The target is low molecular weight phosphotyrosine protein phosphatase 2 (primo-2) from Drosophila melanogaster.

Target sequence: MGKRSQKSSVLMVCVGNLCRSPIAEAVMRDLVARAGLQGEWHVESAGIEDWHSGHQPDERALNVLARHNIEYNGKARVLAPEDFLEFDYIFAMDLSNLAALRRMAPKGTTAKLLILGNFGLKPDERIIEDPYYDIGEASFEEIYRQCSIACRNFLKQARLKQIM

Starting nanobody, numbered sequentially: EVQLVESGGGLVQPGGSLTLSCAASGSTFSIYALAWYRQAPGKKRELVAGITSGGRTRYMDSVKGRFTISRDNAKNSVYLQMNSLRAEDTAVYYCAAHTWSEPYGRLDYWGQGTLVTVSS

Co-folded model of the target and the binder:
């Protein structure tokens, strides 16, 4: 699929597209909608590994989003080479994700490959940690908080044309 | 459904080694992500090491280089080799299996635990 005409496009990426990137996607999409910008922004998420393609997100991620009145109906998908040409921004959750994105990016990549947490989070909070093996929902709530801050700050900076 | 049984816990001196084993019944292990967790007195249960169905491993920082997780799908078993043990490794160790099921999402199965005591 080619780049969407006149829309800015964001792809949220983690390893499996079950825990972190669905939360980031849902939060960004909600912020865009609340600002009346859904005609200007396109948001998706994807995973580096394809082990969970077609699955709904971790129930803990869905529960956290529901508690914050955000509905999410997406399914996991694997990152494709076309994404690097079709999205303006591809966000990694942690440094391992970013390294993988850089290795996977084809020649001619036009997307900006960024760490989501670099937008507005304090230095010791900028890595959005993988919660897969954690017990309970506390780490998912923390991820929601991190994503909320980061997506809001990114959107503000992008609208002021301050993204490097 | 899978049932998990841990073994290999015991008393060991600091600097010593133990191998924990976890055997499964009722289901084939090959589709599961497997993990060892531990719970020390007064603390929350925490991940020690995980291994995906494809063999990718993950370790908590304090055990990296000392502990090794491995799996043997033919024997429906997961192992934790613990070397250079320290007093702070004292805990009940739990084997866990994680898989995905619609509509439930992630499903978790737990063993009953095996005690590891590191004491001089």
């Amino acid at each position: 699929m080619g780049k969407r005409s006149q829309k800015s496009s964001v792809l949220m990426v983690c390893v499996g597209n079950l825990c972190r990137s669905p939360i980031a996607e849902a939060v960004m999409r909600d912020l865009v909608a609340r600002a009346g910008l859904q005609g200007e922004w396109h948001v998706e998420s994807a995973g580096i590994e394809d082990w969970h393609s077609g699955h709904q997100p971790d129930e803990r991620a869905l529960n956290v989003l529901a508690r914050h009145n955000i509905e999410y109906n997406g399914k996991a998908r694997v990152l494709a080479p076309e994404d690097f040409l079709e999205f303006d921004y591809i966000f990694a959750m942690d440094l391992s994700n970013l390294a993988a994105l850089r290795r996977m990016a084809p020649k001619g990549t036009t997307a900006k490959l960024l760490i989501l947490g670099n937008f507005g989070l304090k230095p010791d909070e900028r890595i959005i940690e993988d919660p897969y093996y954690d017990i309970g929902e506390a780490s998912f709530e923390e991820i929601y908080r991190q994503c909320s801050i980061a997506c809001r700050n990114f959107l503000k900076q992008a609208r002021l044309k301050q993204i490097m | 459904e899978v049932q998990l049984v841990e073994s290999g816990g015991g008393l060991v001196q600091p600097g010593g080694s133990l191998t924990l084993s976890c055997a499964a019944s009722g289901s084939t292990f090959s589709i599961y992500a497997l993990a060892w967790y531990r719970q020390a007195p007064g603390k929350k249960r925490e991940l020690v090491a995980g291994i995906t169905s494809g063999g990718r491993t993950r370790y908590m920082d304090s055990v990296k280089g000392r502990f090794t997780i491995s799996r043997d799908n033919a024997k429906n078993s997961v192992y934790l080799q613990m070397n250079s043990l320290r007093a702070e490794d004292t805990a009940v160790y739990y084997c866990a299996a994680h898989t995905w099921s619609e509509p439930y999402g992630r499903l978790d199965y737990w063993g009953q635990g095996t005690l590891v005591t590191v004491s001089s």

All structures and binding effects described here are predicted by computation rather than measured.

## Mutant 1: I31S, A33F

Both substitutions fall in CDR1. The starting nanobody cannot be placed reliably on the target, so the contacts of its Ile31 and Ala33 are unknown. The mutant is probably inferior by the score and is dropped. Its placement is also uncertain, leaving no structural explanation.

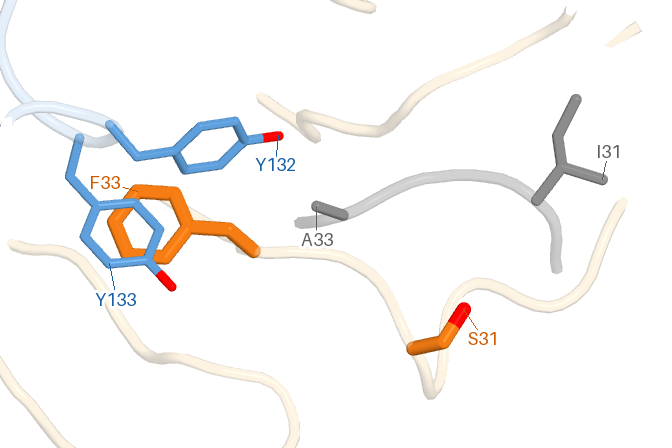
A33F and I31S near target Tyr132 and Tyr133, with old side chains gray, new ones orange and target residues blue. In every panel, a dashed line is a polar contact in that particular model; only those that persist from model to model count as bonds in the text.

## Mutant 2: A35I, G50L, Y104K, G105A

A35I in CDR1 and G50L in CDR2 add hydrophobic bulk, while Y104K and G105A alter CDR3. None of the original residues has assignable contacts. The calculation disfavors this set, and the starting design remains the current lead. No dependable binding mode emerges to show why.

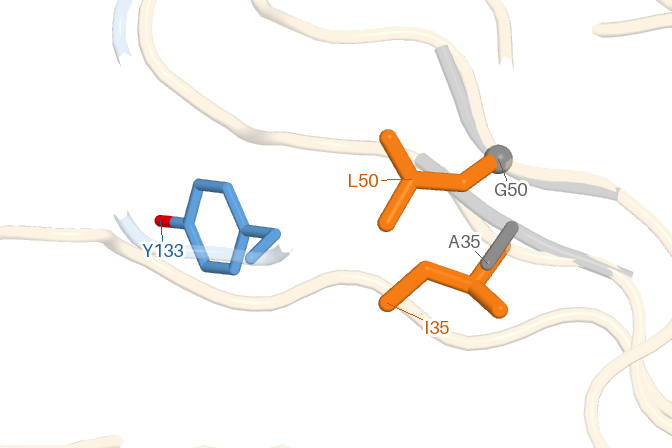
G50L and A35I near target Tyr133, with the old binder superposed on the new pose.

## Mutant 3: I31S, Y32N, A33Y

Three consecutive CDR1 residues with unknown contacts change, in effect moving a tyrosine one position along the loop. The mutant ranks lower and is discarded. Its orientation on the target is unresolved, so no single substitution can be blamed.

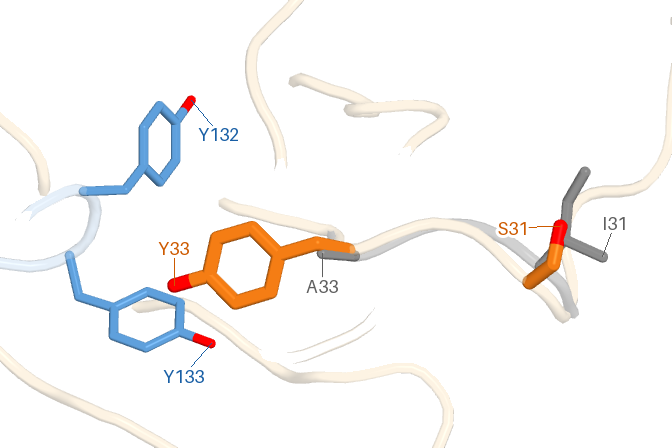
A33Y and I31S near target Tyr132 and Tyr133, with the old binder overlaid on the new pose.

## Mutant 4: S53Y, D61K, Y104S, L107E

S53Y adds an aromatic ring to CDR2, D61K reverses a framework charge, and Y104S and L107E make CDR3 more polar. The old residues again have no defined partners. Together, the substitutions are predicted to boost binding greatly, and this mutant becomes the current lead.

The nanobody now adopts a well-defined position. Its Tyr53 rests against target Trp51 and its Ser104 grazes target Gln56, while Lys61 and Glu107 make no lasting contact. Aromatic packing against the tryptophan may help anchor the complex, although the effect of S53Y is not isolated.

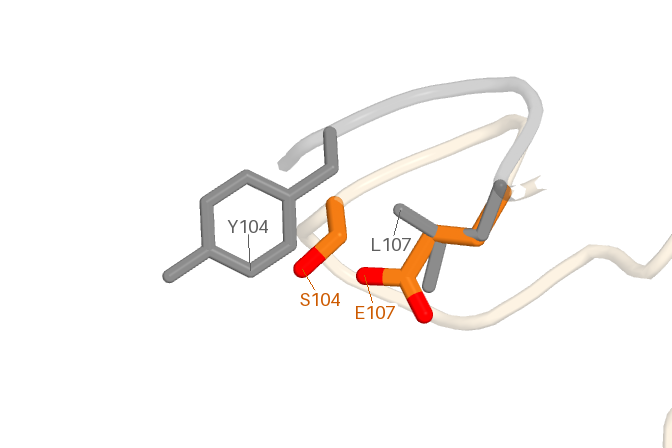
Y104S and L107E, with no target residue close enough to draw.

## Mutant 5: F29S, K61D, E107T

F29S removes a CDR1 ring that only brushes target Trp51. K61D and E107T replace residues with no persistent target contact. The ranking is essentially unchanged, so the current lead stays. Binder Ser29 brushes the same tryptophan and the other two positions remain unengaged, suggesting that these side chains contribute little.

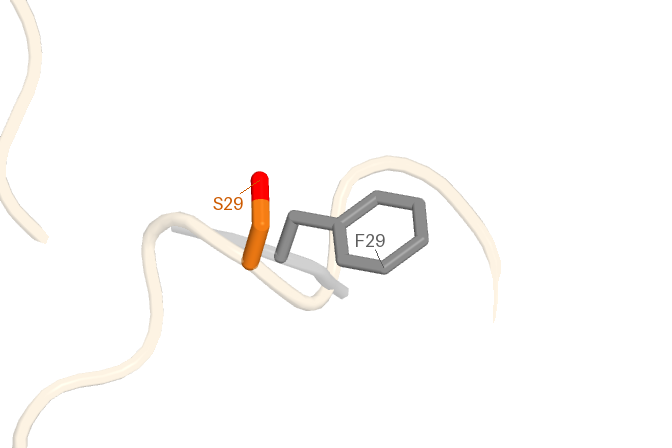
F29S, with no target residue within drawing range.

## Mutant 6: A33S, K61D, E107T

A33S adds a hydroxyl to a CDR1 residue lying against target Tyr133, alongside K61D and E107T at the two noncontacting positions. The calculation shows no clear preference, and the mutant is not retained.

Binder Ser33 touches target Tyr132 and Tyr133 and hydrogen-bonds to the former, but binder Arg58 loses its packing against target Asp130. The gain and loss may cancel, or the new bond may merely repay the cost of removing water from the hydroxyl.

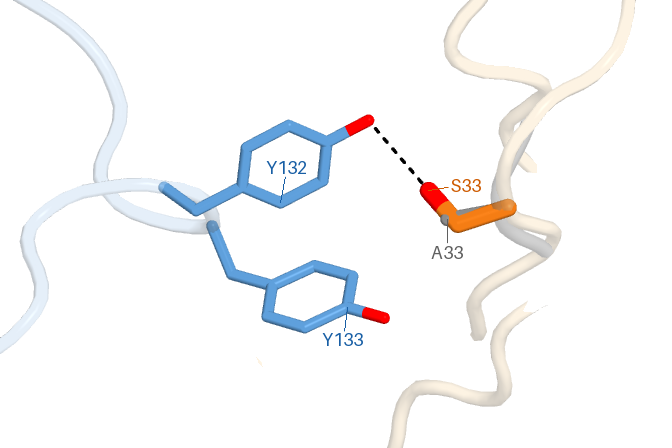
A33S beside target Tyr132 and Tyr133.

## Mutant 7: K61D, A97T

K61D is paired with A97T at the base of CDR3. Neither old residue consistently touches the target. This mutant ranks far lower and is rejected.

The defined binding mode disappears. Because mutants 5 and 6 tolerate K61D, suspicion falls on A97T, whose branched side chain might disturb the packing that supports CDR3. Direct target contacts do not explain the loss.

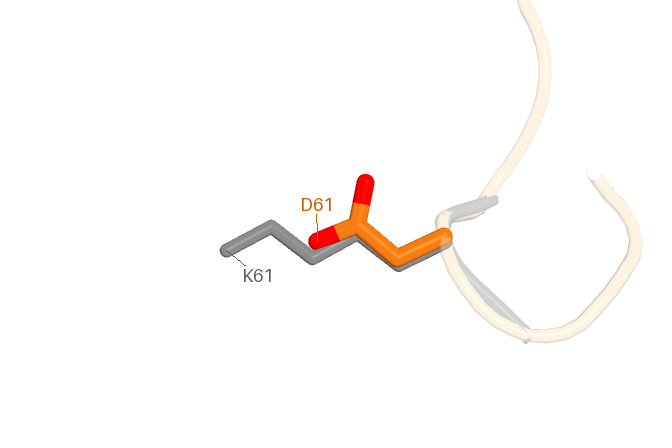
K61D, with the old binder superposed on the new pose and no target residue near enough to draw.

## Mutant 8: S30R, R58K

S30R lengthens a CDR1 residue with no stable target contact. R58K replaces a CDR2 arginine that packs against target Asp130 and Tyr133, forming both a salt bridge with the aspartate and a hydrogen bond to its backbone. The pair is superior by the score and is carried forward.

Binder Arg30 now lies against target Trp51. Binder Lys58 keeps the backbone hydrogen bond and the tyrosine contact but loses the salt bridge and packing with the aspartate. Arginine's flat, charged end suits an aromatic ring, which could explain the gain, though either substitution may be responsible.

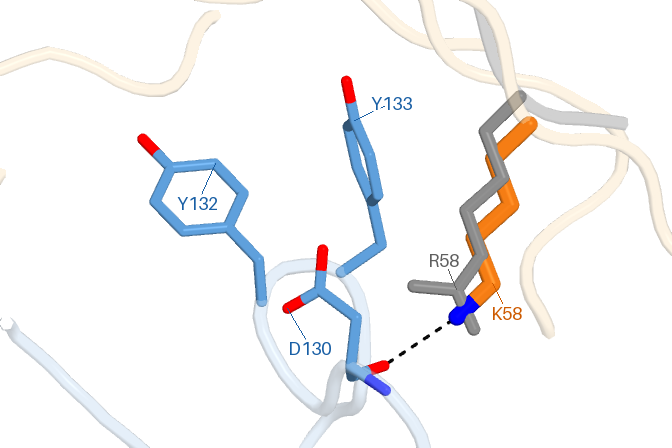
R58K with target Asp130, Tyr132 and Tyr133.

## Mutant 9: W100Q

W100Q replaces a CDR3 tryptophan that contacts target Leu18, His55 and Gln56 and hydrogen-bonds to His55. This single substitution is predicted to diminish binding sharply, so the current lead keeps Trp100.

The mutant can no longer be placed with confidence. Glutamine can donate a hydrogen bond but lacks the broad indole surface, suggesting that the ring's packing is important here.

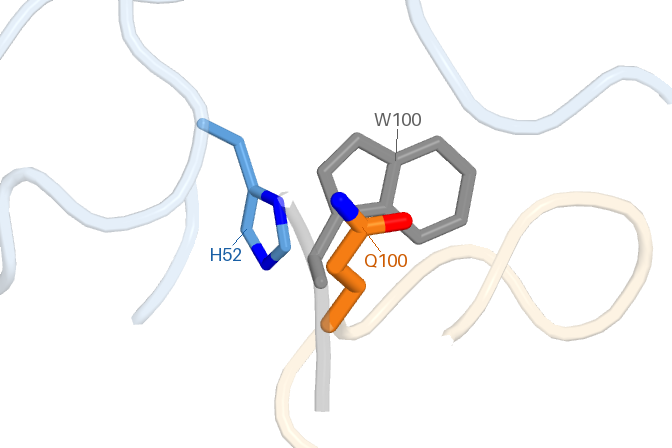
W100Q near target His52, with the old binder overlaid on the new pose.

## Mutant 10: G54S, M60A, E107T

G54S in CDR2, M60A in the framework and E107T in CDR3 all replace residues without a steady target partner. The calculation slightly favors the combination, which becomes the current lead.

Binder Ser54 makes glancing contact with target Glu49, while the other two remain unengaged. A small polar group suits an acidic neighbor, but so faint a contact does not establish the source of the gain.

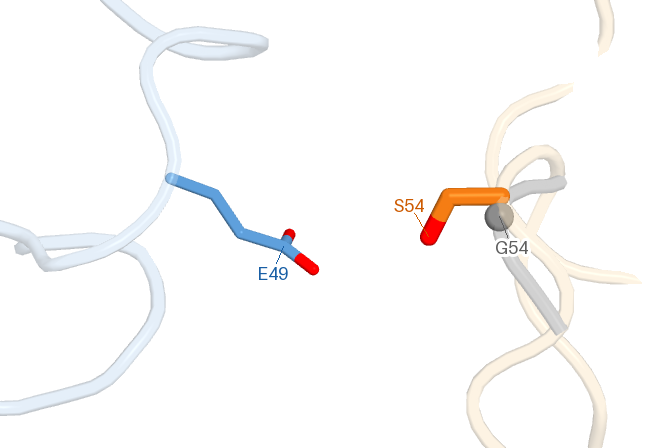
G54S near target Glu49.

## Mutant 11: F29V, K61D

F29V shrinks a CDR1 side chain, and K61D restores the original framework aspartate. Neither position holds a target contact in the current lead. The mutant ranks about level and is set aside. Neither new residue engages the target, which probably accounts for the tolerance.

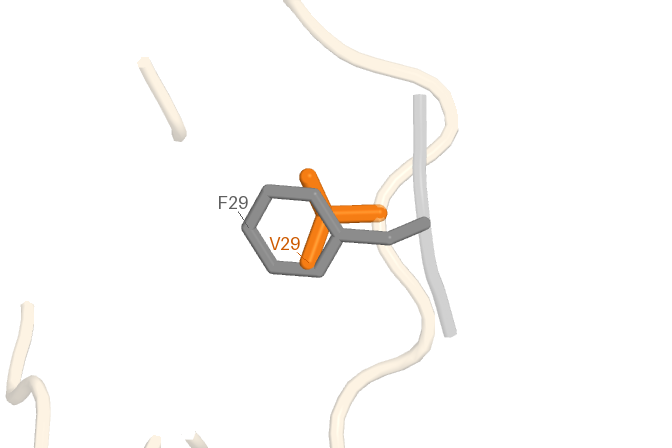
F29V, with no target residue close enough to show.

## Mutant 12: F29V, A60M, K61D

A60M restores the framework methionine alongside F29V and K61D, again at positions lacking regular target contact. Predicted binding hardly changes, and the current lead stands.

The three new residues stay unengaged, although binder Trp100 gains packing against target Trp51. Comparison with mutant 11 suggests that alanine and methionine serve about equally at position 60.

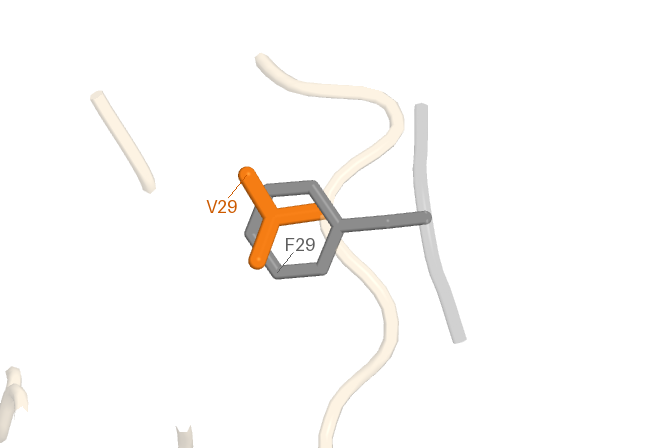
F29V in this mutant, with no target residue within drawing range.

## Mutant 13: F29V, K61D, S104H

The noncontacting pair F29V and K61D is joined by S104H, at a CDR3 serine that skims target Gln56. The result is neither favored nor disfavored, and nothing is carried forward. Binder His104 makes similarly marginal contact with that glutamine, so the larger side chain apparently finds little extra to grip.

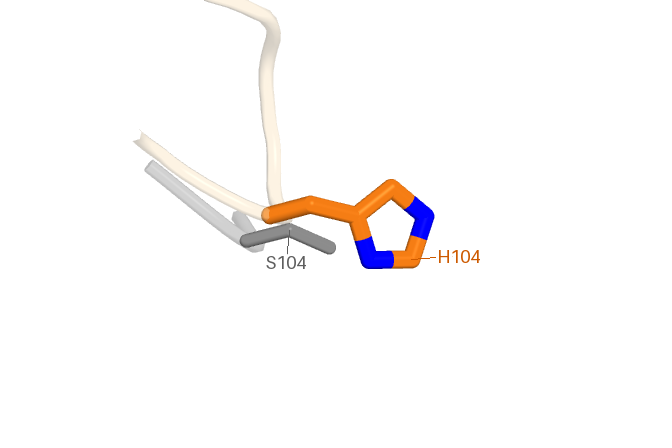
S104H, with no target residue near enough to show.

## Mutant 14: R30E, I51V

R30E reverses the charge of the CDR1 residue resting on target Trp51. I51V trims a CDR2 residue whose backbone hydrogen-bonds to target Tyr133. By the score the mutant is comparable to the current lead, which is kept.

Binder Val51 preserves the bond, as expected for a main-chain interaction. Binder Glu30 only grazes target Trp51, but binder Trp100 now packs there, and binder Ser54 hydrogen-bonds to target Glu49. Meanwhile, binder Arg56 leaves target Val15 and approaches the like-charged target Arg103. These changes may offset one another, and arginine appears dispensable at position 30.

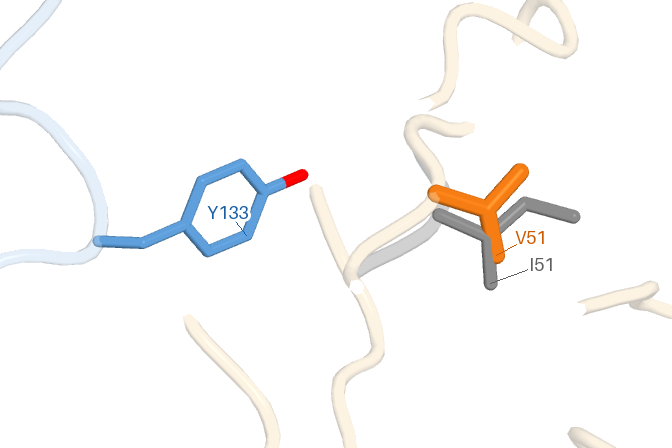
I51V beside target Tyr133.

## Final design and predicted preferences

Mutant 10 is the best design overall, ranking far above the start with a confidently predicted interface. It carries S30R, S53Y, G54S, R58K, M60A, D61K, Y104S and L107T.

Final sequence: EVQLVESGGGLVQPGGSLTLSCAASGSTFRIYALAWYRQAPGKKRELVAGITYSGRTKYAKSVKGRFTISRDNAKNSVYLQMNSLRAEDTAVYYCAAHTWSEPSGRTDYWGQGTLVTVSS

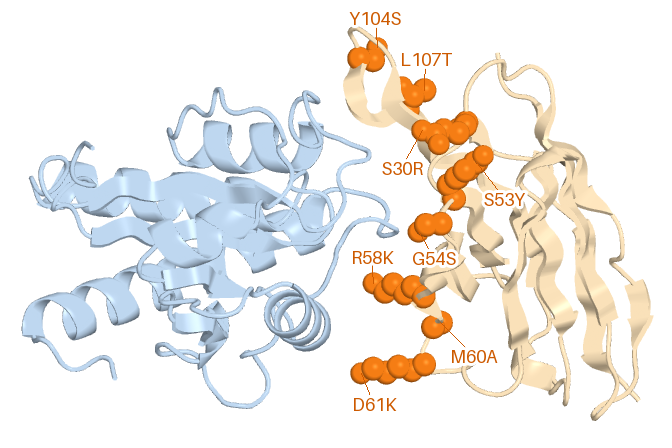
The final complex, with the target pale blue, the binder pale orange and side chains that differ from the start as orange spheres.

The predictions favor a binder that surrounds the target's aromatic loop residues. Target Tyr133 meets binder Ala33, Ala35, Tyr37, Leu47, Lys58, His98 and the backbone of Ile51. Target Tyr132 meets binder Tyr32, His98 and Arg106, while target Trp51 is covered by the flat side chains of binder Arg30, Tyr32 and Tyr53. Basic residues complement nearby acids: binder Arg56 and Arg106 form salt bridges with target Glu49 and Asp58, respectively. Many of these roles rest on modelled contacts alone.

The clearest preference is to keep tryptophan at binder position 100. Combined substitutions also support an aromatic residue at 53, a long hydrogen-bond donor at 58 and alanine at 97, whereas positions 29, 60, 61 and 107 appear permissive in the bound designs. The predictions argue against replacing the Trp100 ring with a polar amide and, less certainly, against branching at 97 or adding bulk at 33, 35 and 50.